User: How does this 63-residue minibinder sit on its target, an HD/PDEase domain-containing protein from Caudoviricetes?

Target: MLTNIARLVATQAHEGQFRKFNGEPYINHPERVSAWLAQFNVGELIEAGALCHDVLEDCDVSHNTLSLLVDMPVADLVQEVTNRTYPEGTPRIKKFWGNIVKLITASHQAQTLKCGDAYDNCKDVYEKDPVYGAQYIAEKFFLVCLFTRAQADVKQALLDLLNDIYHNRMTDEHRTYAWEYLGRLDAECPIEYRQLYEETSREARSLSRAGLVFGDHNGTATASV

Starting design: MSKRKMFIMAYLIIEGAILNGGKMLTFDEAIEYLKENGITDFTEEEVKKAYEFAKKIFDLKFN

Predicted complex (target, then binder):
């Protein structure tokens, strides 16, 4: 029932919108994210949130409107995963850090949802645009490694995809670029976020058991957050 | 009609139904509620679209 309402609202909100990358109707992305997450028994709140997750960002719909049309828990979840806006010309790494601070403190539901969003966006990005894709994969790996509250099997399925792309699809040149970009993300953490970043990294490492990591072709590189 | 205007009209129609003892408004009642809330610049087609959308949402939420 909640997902039926969420689908109706999201479909109407995205009417006439198309994804630039492949030209498909925009609604297909939230539908795939919701359907993929449903396979992990994440619950109706996360599934509905996934259907609506771009509505506040992309559709001139307010939190109040989404709360009334769907319900407040879904609107709150969508708010948690909606990126902040930044002045034109803001460097990509700076925008990344502003948004990562929000997400690494977000709820279990928000972090789980964001894993599904990343999964759908990452499936073919490297093949379509290898330089941009290498950067994008590094960003999502960095982010997801900091998720301490996401549903474990969902997080692992995303990590498996990211590692497959990095190890089995990228050229050596693009793997080097992705690894170096990951290092830039770490090095360029703003001073005001550094304590939170260090604490979250410690917690994330203490929860890690046996995940694959970028740059570990020879078993000598350590995981960077 | 902009998506924002359509969503605002649907929001108000559902609000009106909640205030109407939880009973969905008739189309004419929806028009009157919109006018009472300062929304007067619309065509009949625009209100019909917003009303039908609001009715679908209302039925799913409360039935």
């Amino acid at each position: 029932m909640l997902t039926n309402i969420a689908r109706l609202v999201a479909t109407q909100a995205h009417e006439g919108q198309f994804r630039k990358f492949n030209g498909e109707p925009y609604i297909n992305h939230p539908e795939r994210v919701s359907a993929w997450l449903a396979q992990f028994n994440v619950g109706e709140l996360i599934e509905a949130g996934a259907l609506c997750h771009d509505v506040l960002e992309d559709c001139d719909v307010s939190h109040n409107t989404l709360s009334l049309l769907v319900d407040m828990p879904v609107a709150d979840l969508v708010q948690e995963v909606t990126n902040r806006t930044y002045p034109e010309g803001t460097p990509r790494i700076k925008k990344f850090w502003g948004n990562i601070v929000k997400l690494i403190t977000a709820s279990h539901q928000a972090q789980t949802l964001k894993c599904g969003d990343a999964y759908d966006n990452c499936k073919d990005v490297y093949e379509k645009d290898p330089v941009y894709g290498a950067q994008y994969i590094a960003e999502k790996f960095f982010l997801v490694c900091l998720f301490t509250r996401a549903q474990a099997d969902v997080k692992q399925a995303l990590l498996d995809l990211l590692n497959d792309i990095y190890h089995n699809r990228m050229t050596d040149e693009h793997r080097t670029y992705a690894w170096e970009y990951l290092g830039r993300l770490d090095a360029e953490c703003p001073i005001e976020y550094r304590q939170l970043y260090e604490e979250t990294s410690r917690e994330a490492r203490s929860l890690s058991r046996a995940g694959l990591v970028f740059g570990d072709h020879n078993g000598t590189a350590t995981a960077s957050v | 009609m902009s998506k924002r205007k359509m969503f605002i009209m649907a929001y108000l129609i559902i609000e009106g139904a909640i205030l109407n003892g939880g009973k969905m408004l008739t189309f004419d009642e929806a028009i009157e509620y919109l006018k009472e809330n300062g929304i007067t610049d619309f065509t009949e087609e625009e209100v019909k679209k917003a009303y039908e959308f609001a009715k679908k949402i209302f039925d799913l939420k409360f039935n």

Model: It uses its first and third helices. All structures and binding outcomes here are predictions from a modelled interface, not measurements.

On binder helix 1, F7 lies among target Q12, A13, V61, T65 and L69. Binder M6 rests on target Q12, and Y11 on target T65 and L68. Binder K3 hydrogen-bonds to the target backbone at A13 and E15, and R4 forms a salt bridge with target D60.

On helix 3, binder F53, K56, I57 and L60 cover a strip of target N4, I5, L8, V9 and Q12, while K49 pairs with target E15. Binder K61 lies against target I5 and hydrogen-bonds to the target backbone at L68 and V70.

Every substitution is in the binder, and each mutant is compared with the incumbent, the best design so far.

User: Does E15F/K61L reduce binding to the target?

Model: Yes, predicted binding falls sharply. Binder position 15 has no lasting contact either way. L61 only grazes target I5, and without lysine's amino group it loses both hydrogen bonds. That loss is a plausible cause, though E15F may contribute.

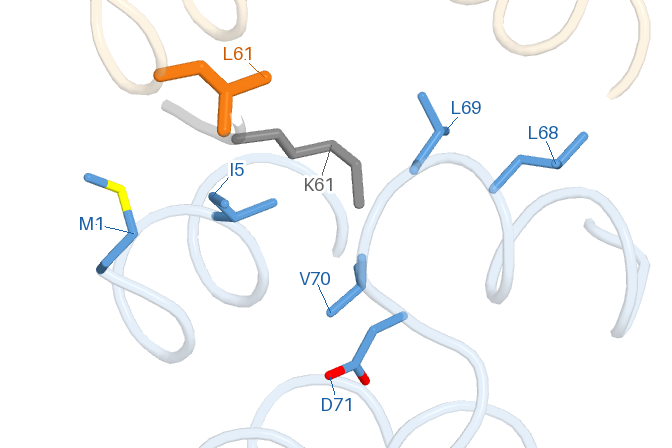
K61L near target I5, L68 and V70, with the old side chain gray, the new one orange and target residues blue. Here and below, any dashes link polar atoms that lie close in one sampled model; the text goes by what most predictions agree on, which may be fewer bonds.

User: Is Y11E/K61E worth synthesizing if my goal is tighter binding?

Model: No, it is predicted to bind worse. E11 stays against target L68 and gains hydrogen bonds to target N64 and T65. E61 still meets target I5 but loses the backbone bonds, as expected of a carboxylate, which cannot donate to carbonyls.

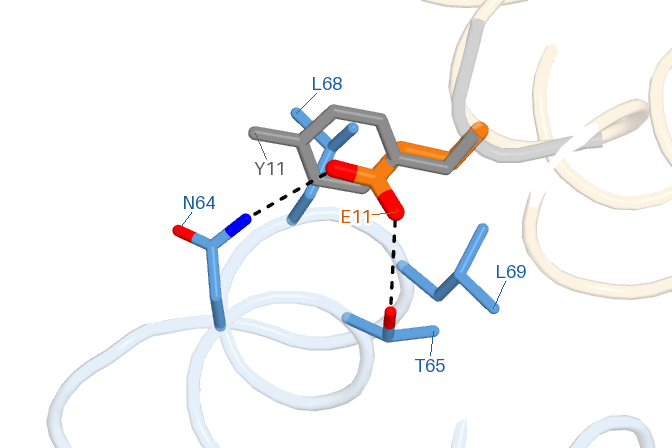
Y11E beside target N64, T65, L68 and L69.

User: Does F7D retain, exceed or fall short of the incumbent's binding?

Model: It falls short in the prediction. The ring nestles among five target residues, whereas aspartate only brushes target Q12, D60, V61 and T65. A short, charged side chain probably fills this largely nonpolar site poorly.

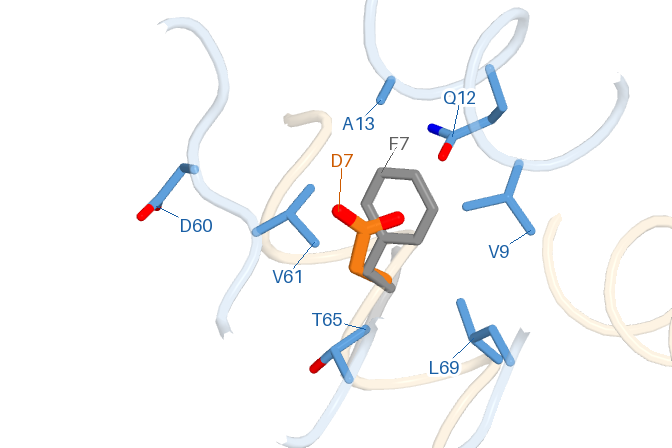
F7D among target Q12, A13, D60, V61, T65 and L69.

User: Would K48L count as an affinity-maturing change?

Model: No, predicted affinity stays flat. Neither side chain at this helix 3 position keeps contact with the target.

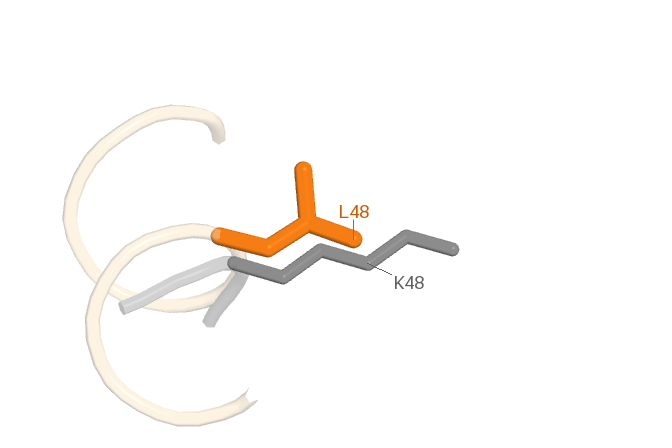
K48L, with no target residue close enough to draw.

User: Could L60V/K61E weaken the interaction?

Model: Yes, it is expected to weaken it greatly. The shorter V60 keeps target I5 and L8 but no longer reaches N4, and E61 again loses the backbone bonds. Either loss could contribute.

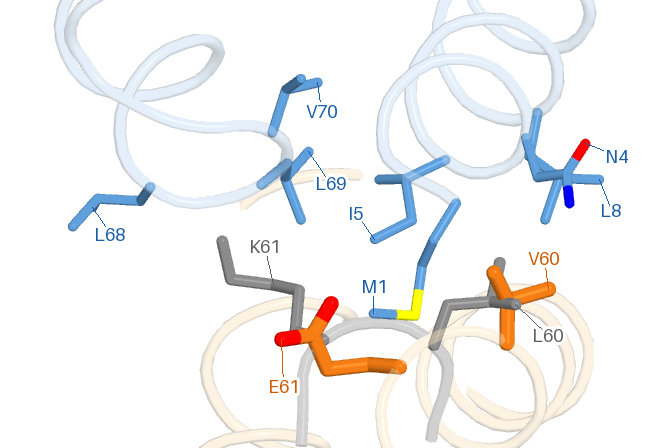
L60V/K61E near target N4, I5, L8, L68 and V70.

User: Does F7Y/Y11M reduce binding?

Model: Yes, modelled binding drops. Y7 hydrogen-bonds to the backbone of target A13 but stops packing against A13 and L69. M11 keeps target T65 and L68 and adds L69, while binder F53 trades target L8 for L69. This pair alone cannot show which substitution is costly.

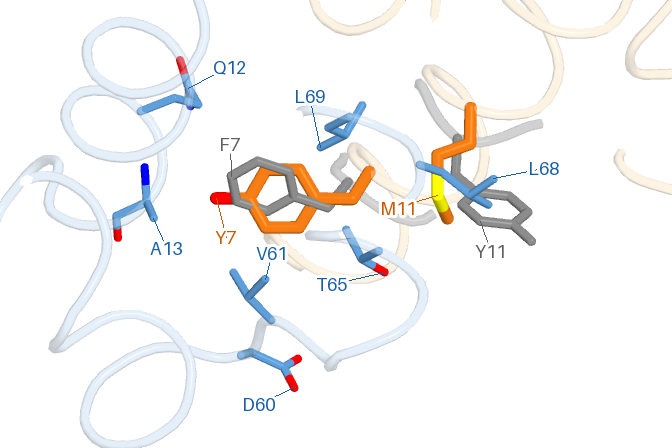
F7Y/Y11M beside target Q12, A13, T65, L68 and L69.

User: Is Y11M alone worth making for tighter binding?

Model: Probably not; predicted binding looks unchanged. Methionine covers target T65 and L68 as tyrosine does. This points to F7Y as the liability in the previous pair, perhaps because its hydroxyl disturbs the ring's fit.

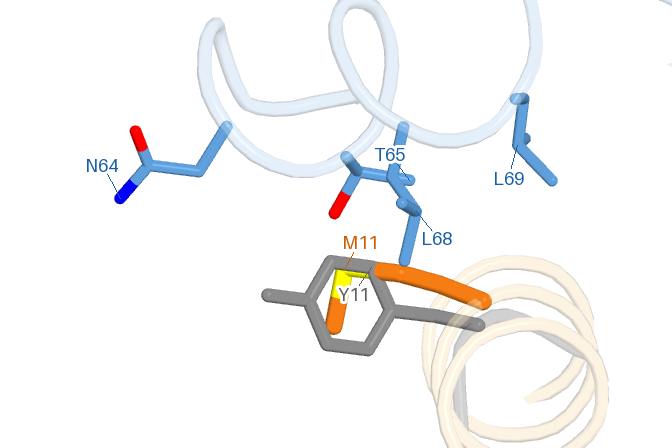
Y11M beside target N64, T65, L68 and L69.

User: Does I18M retain, exceed or fall short of the incumbent's binding?

Model: It is predicted to retain it. Neither residue engages the target steadily from this far along helix 1.

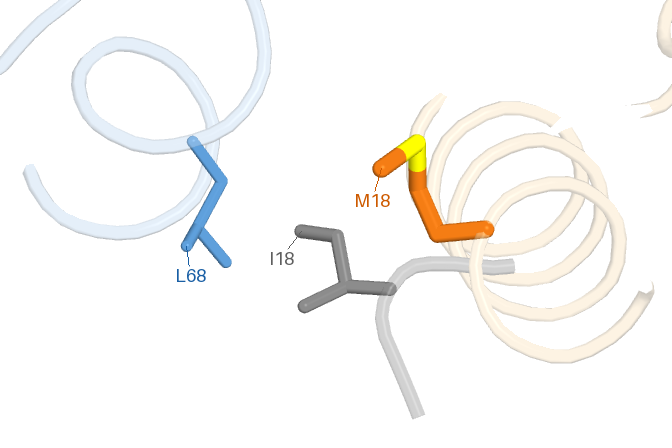
I18M near target L68.

User: Would L60A/K61N mature affinity?

Model: No, it erodes computed affinity severely. A60 only skims target M1, I5 and L8. N61 keeps target I5 but loses the backbone bonds, probably because asparagine, although a donor, is too short.

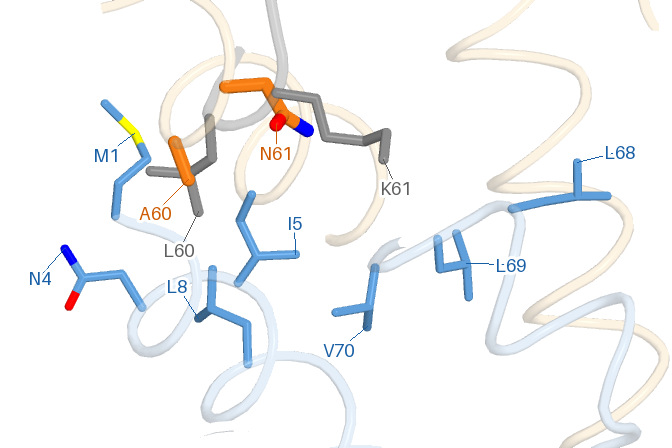
L60A/K61N near target M1, I5, L8, L68 and V70.

User: Could K61I weaken the interaction?

Model: Yes, weaker binding is predicted. Isoleucine hardly reaches target I5 and makes neither hydrogen bond to target L68 or V70. As a lone substitution, it shows that K61 itself matters in the model.

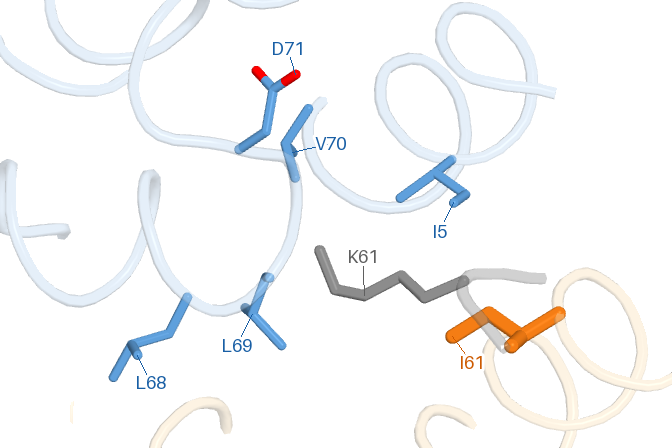
K61I near target I5, L68, L69 and V70.

User: Does R4K/K61I reduce binding?

Model: Yes, the prediction is lower. K4 stays against target D60, with a hydrogen bond between their backbones in place of the salt bridge. I61 again lacks the bonds to target L68 and V70, which may be enough to explain the decline.

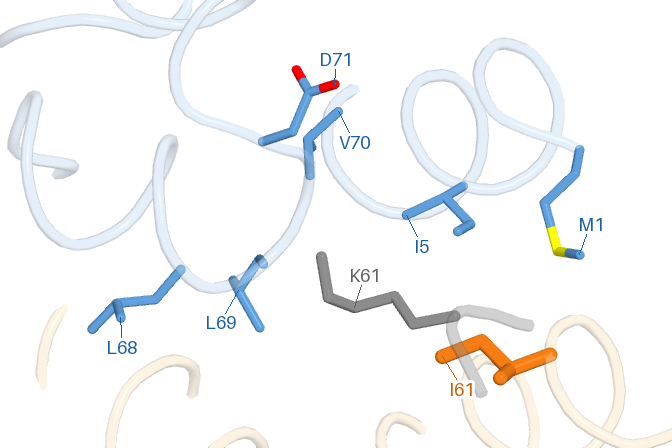
K61I near target M1, I5, L68 and V70.

User: Is I14T/K61G worth synthesizing for tighter binding?

Model: No, it is expected to bind worse. On helix 1, T14 settles against target L68 and L69, where isoleucine only grazes L69. Glycine has no side chain and gives up all of K61's contacts, which probably outweighs that gain.

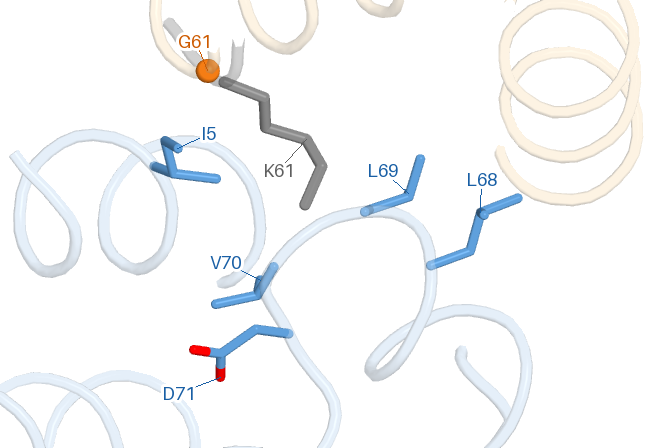
K61G near target I5, L68, L69 and V70.

User: Does L60A retain, exceed or fall short of the incumbent's binding?

Model: It retains it in the model. Alanine surrenders most of leucine's contact with target N4, I5 and L8, while binder K61 gains a bond to the backbone of target L69. The severe loss with L60A/K61N therefore seems to depend on K61N.

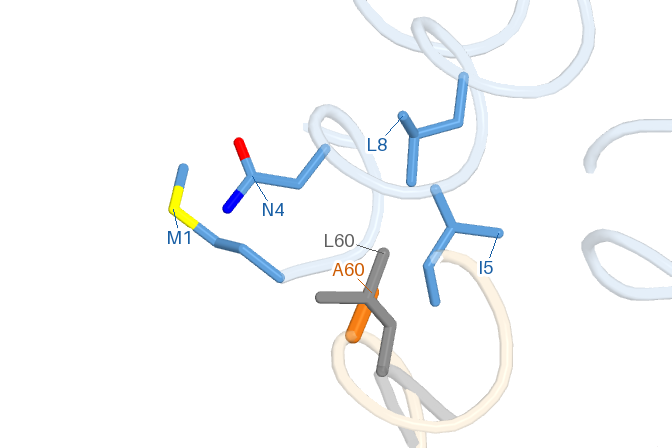
L60A beside target M1, N4, I5 and L8.

User: Would I57T be an affinity-maturing change?

Model: No, computed affinity stays level. Position 57 exchanges target I5 and L8 for L69, binder Y11 picks up target N64, and binder F53 adds target L69. Gains and losses may cancel, and the starting design remains the incumbent.

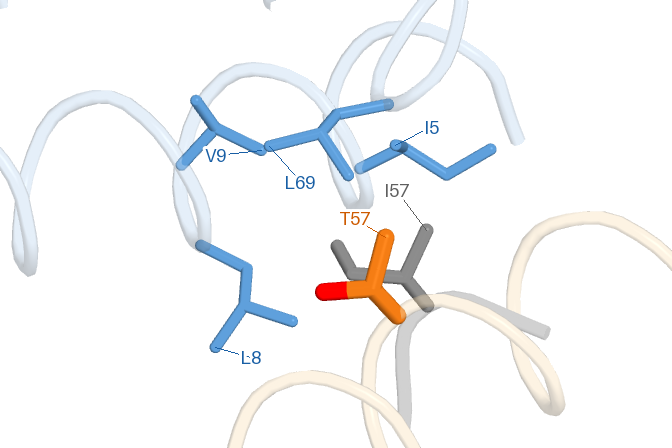
I57T among target I5, L8, V9 and L69.

User: Could R4K/L60S weaken the interaction?

Model: Unlikely; it is predicted to strengthen it, and this mutant becomes the incumbent. K4 rests on target D60 without the salt bridge, S60 keeps only target I5, and binder I14 now sits against target L69. These changes, mostly losses, do not readily explain the gain, and neither substitution can be credited alone.

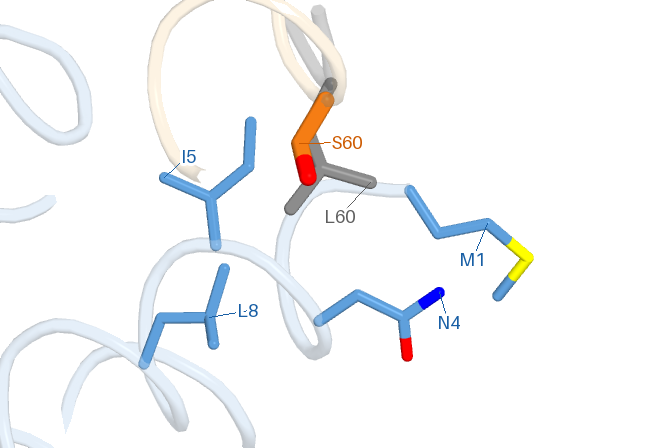
L60S beside target M1, N4, I5 and L8.

User: Does adding I14M reduce binding?

Model: No, it increases predicted binding and is carried forward with R4K/L60S. Both side chains contact target L68 and L69, so the flexible, unbranched methionine may simply fit those leucines better. The gain comes even though binder I57 leaves target L8 and K61 loses its bond to target L68.

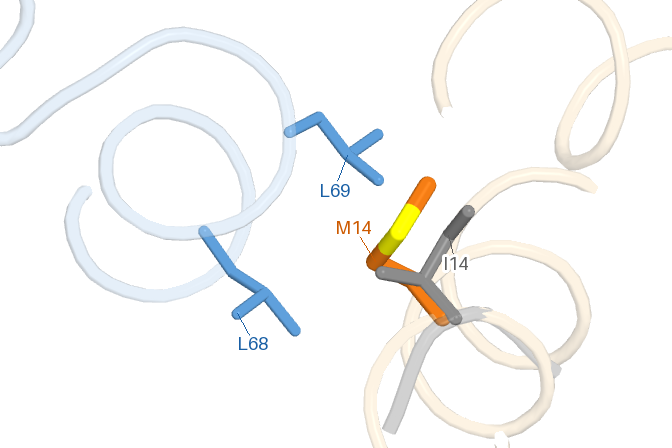
I14M against target L68 and L69.

User: Is M6F/S60L worth synthesizing if I want tighter binding?

Model: Yes, the prediction favors it, and it becomes the incumbent. F6 lies on target Q12 as methionine does, perhaps offering a broader face. The restored L60 reaches target N4 as well as I5. Their contributions cannot be separated.

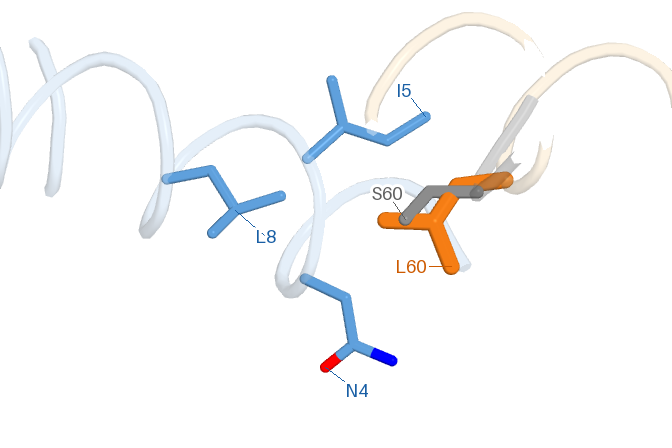
S60L beside target N4, I5 and L8.

User: Which design is best overall?

Model: The one carrying R4K/M6F/I14M, with position 60 back at leucine. It is predicted to bind far better than the start, and its interface is modelled with confidence.

Final design: MSKKKFFIMAYLIMEGAILNGGKMLTFDEAIEYLKENGITDFTEEEVKKAYEFAKKIFDLKFN

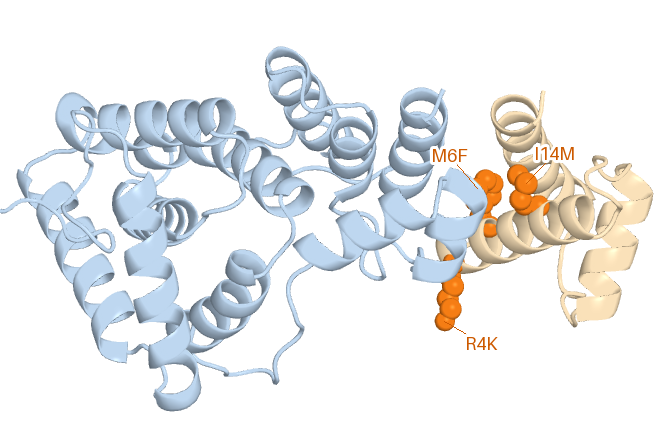
The final complex, with the target pale blue, the binder pale orange and the R4K/M6F/I14M side chains as orange spheres.

User: What does this target want from a binder?

Model: The predictions favor nonpolar cover for the target's helical face around I5, L8, L68 and L69, with lysines bonding to its backbone at the edges. The clearest preferences are phenylalanine at binder position 7 and lysine at 61, whose long side chain can both lie on target I5 and donate to the backbone of target V70.

Methionine is favored at binder 14, against target L68 and L69, and either tyrosine or methionine serves at 11. Binder K4 and F6 are favored only as parts of pairs. Binder K3, F53 and K56 also carry the final interface, though no substitution tests them.

The predictions disfavor aspartate at binder 7, and probably tyrosine. They also argue against replacing K61, since every mutant that does so fares worse. Smaller residues can be tolerated at binder 57 and 60 while K61 stays, and the nonpolar substitutions at 18 and 48, away from the contacts, bring no predicted benefit.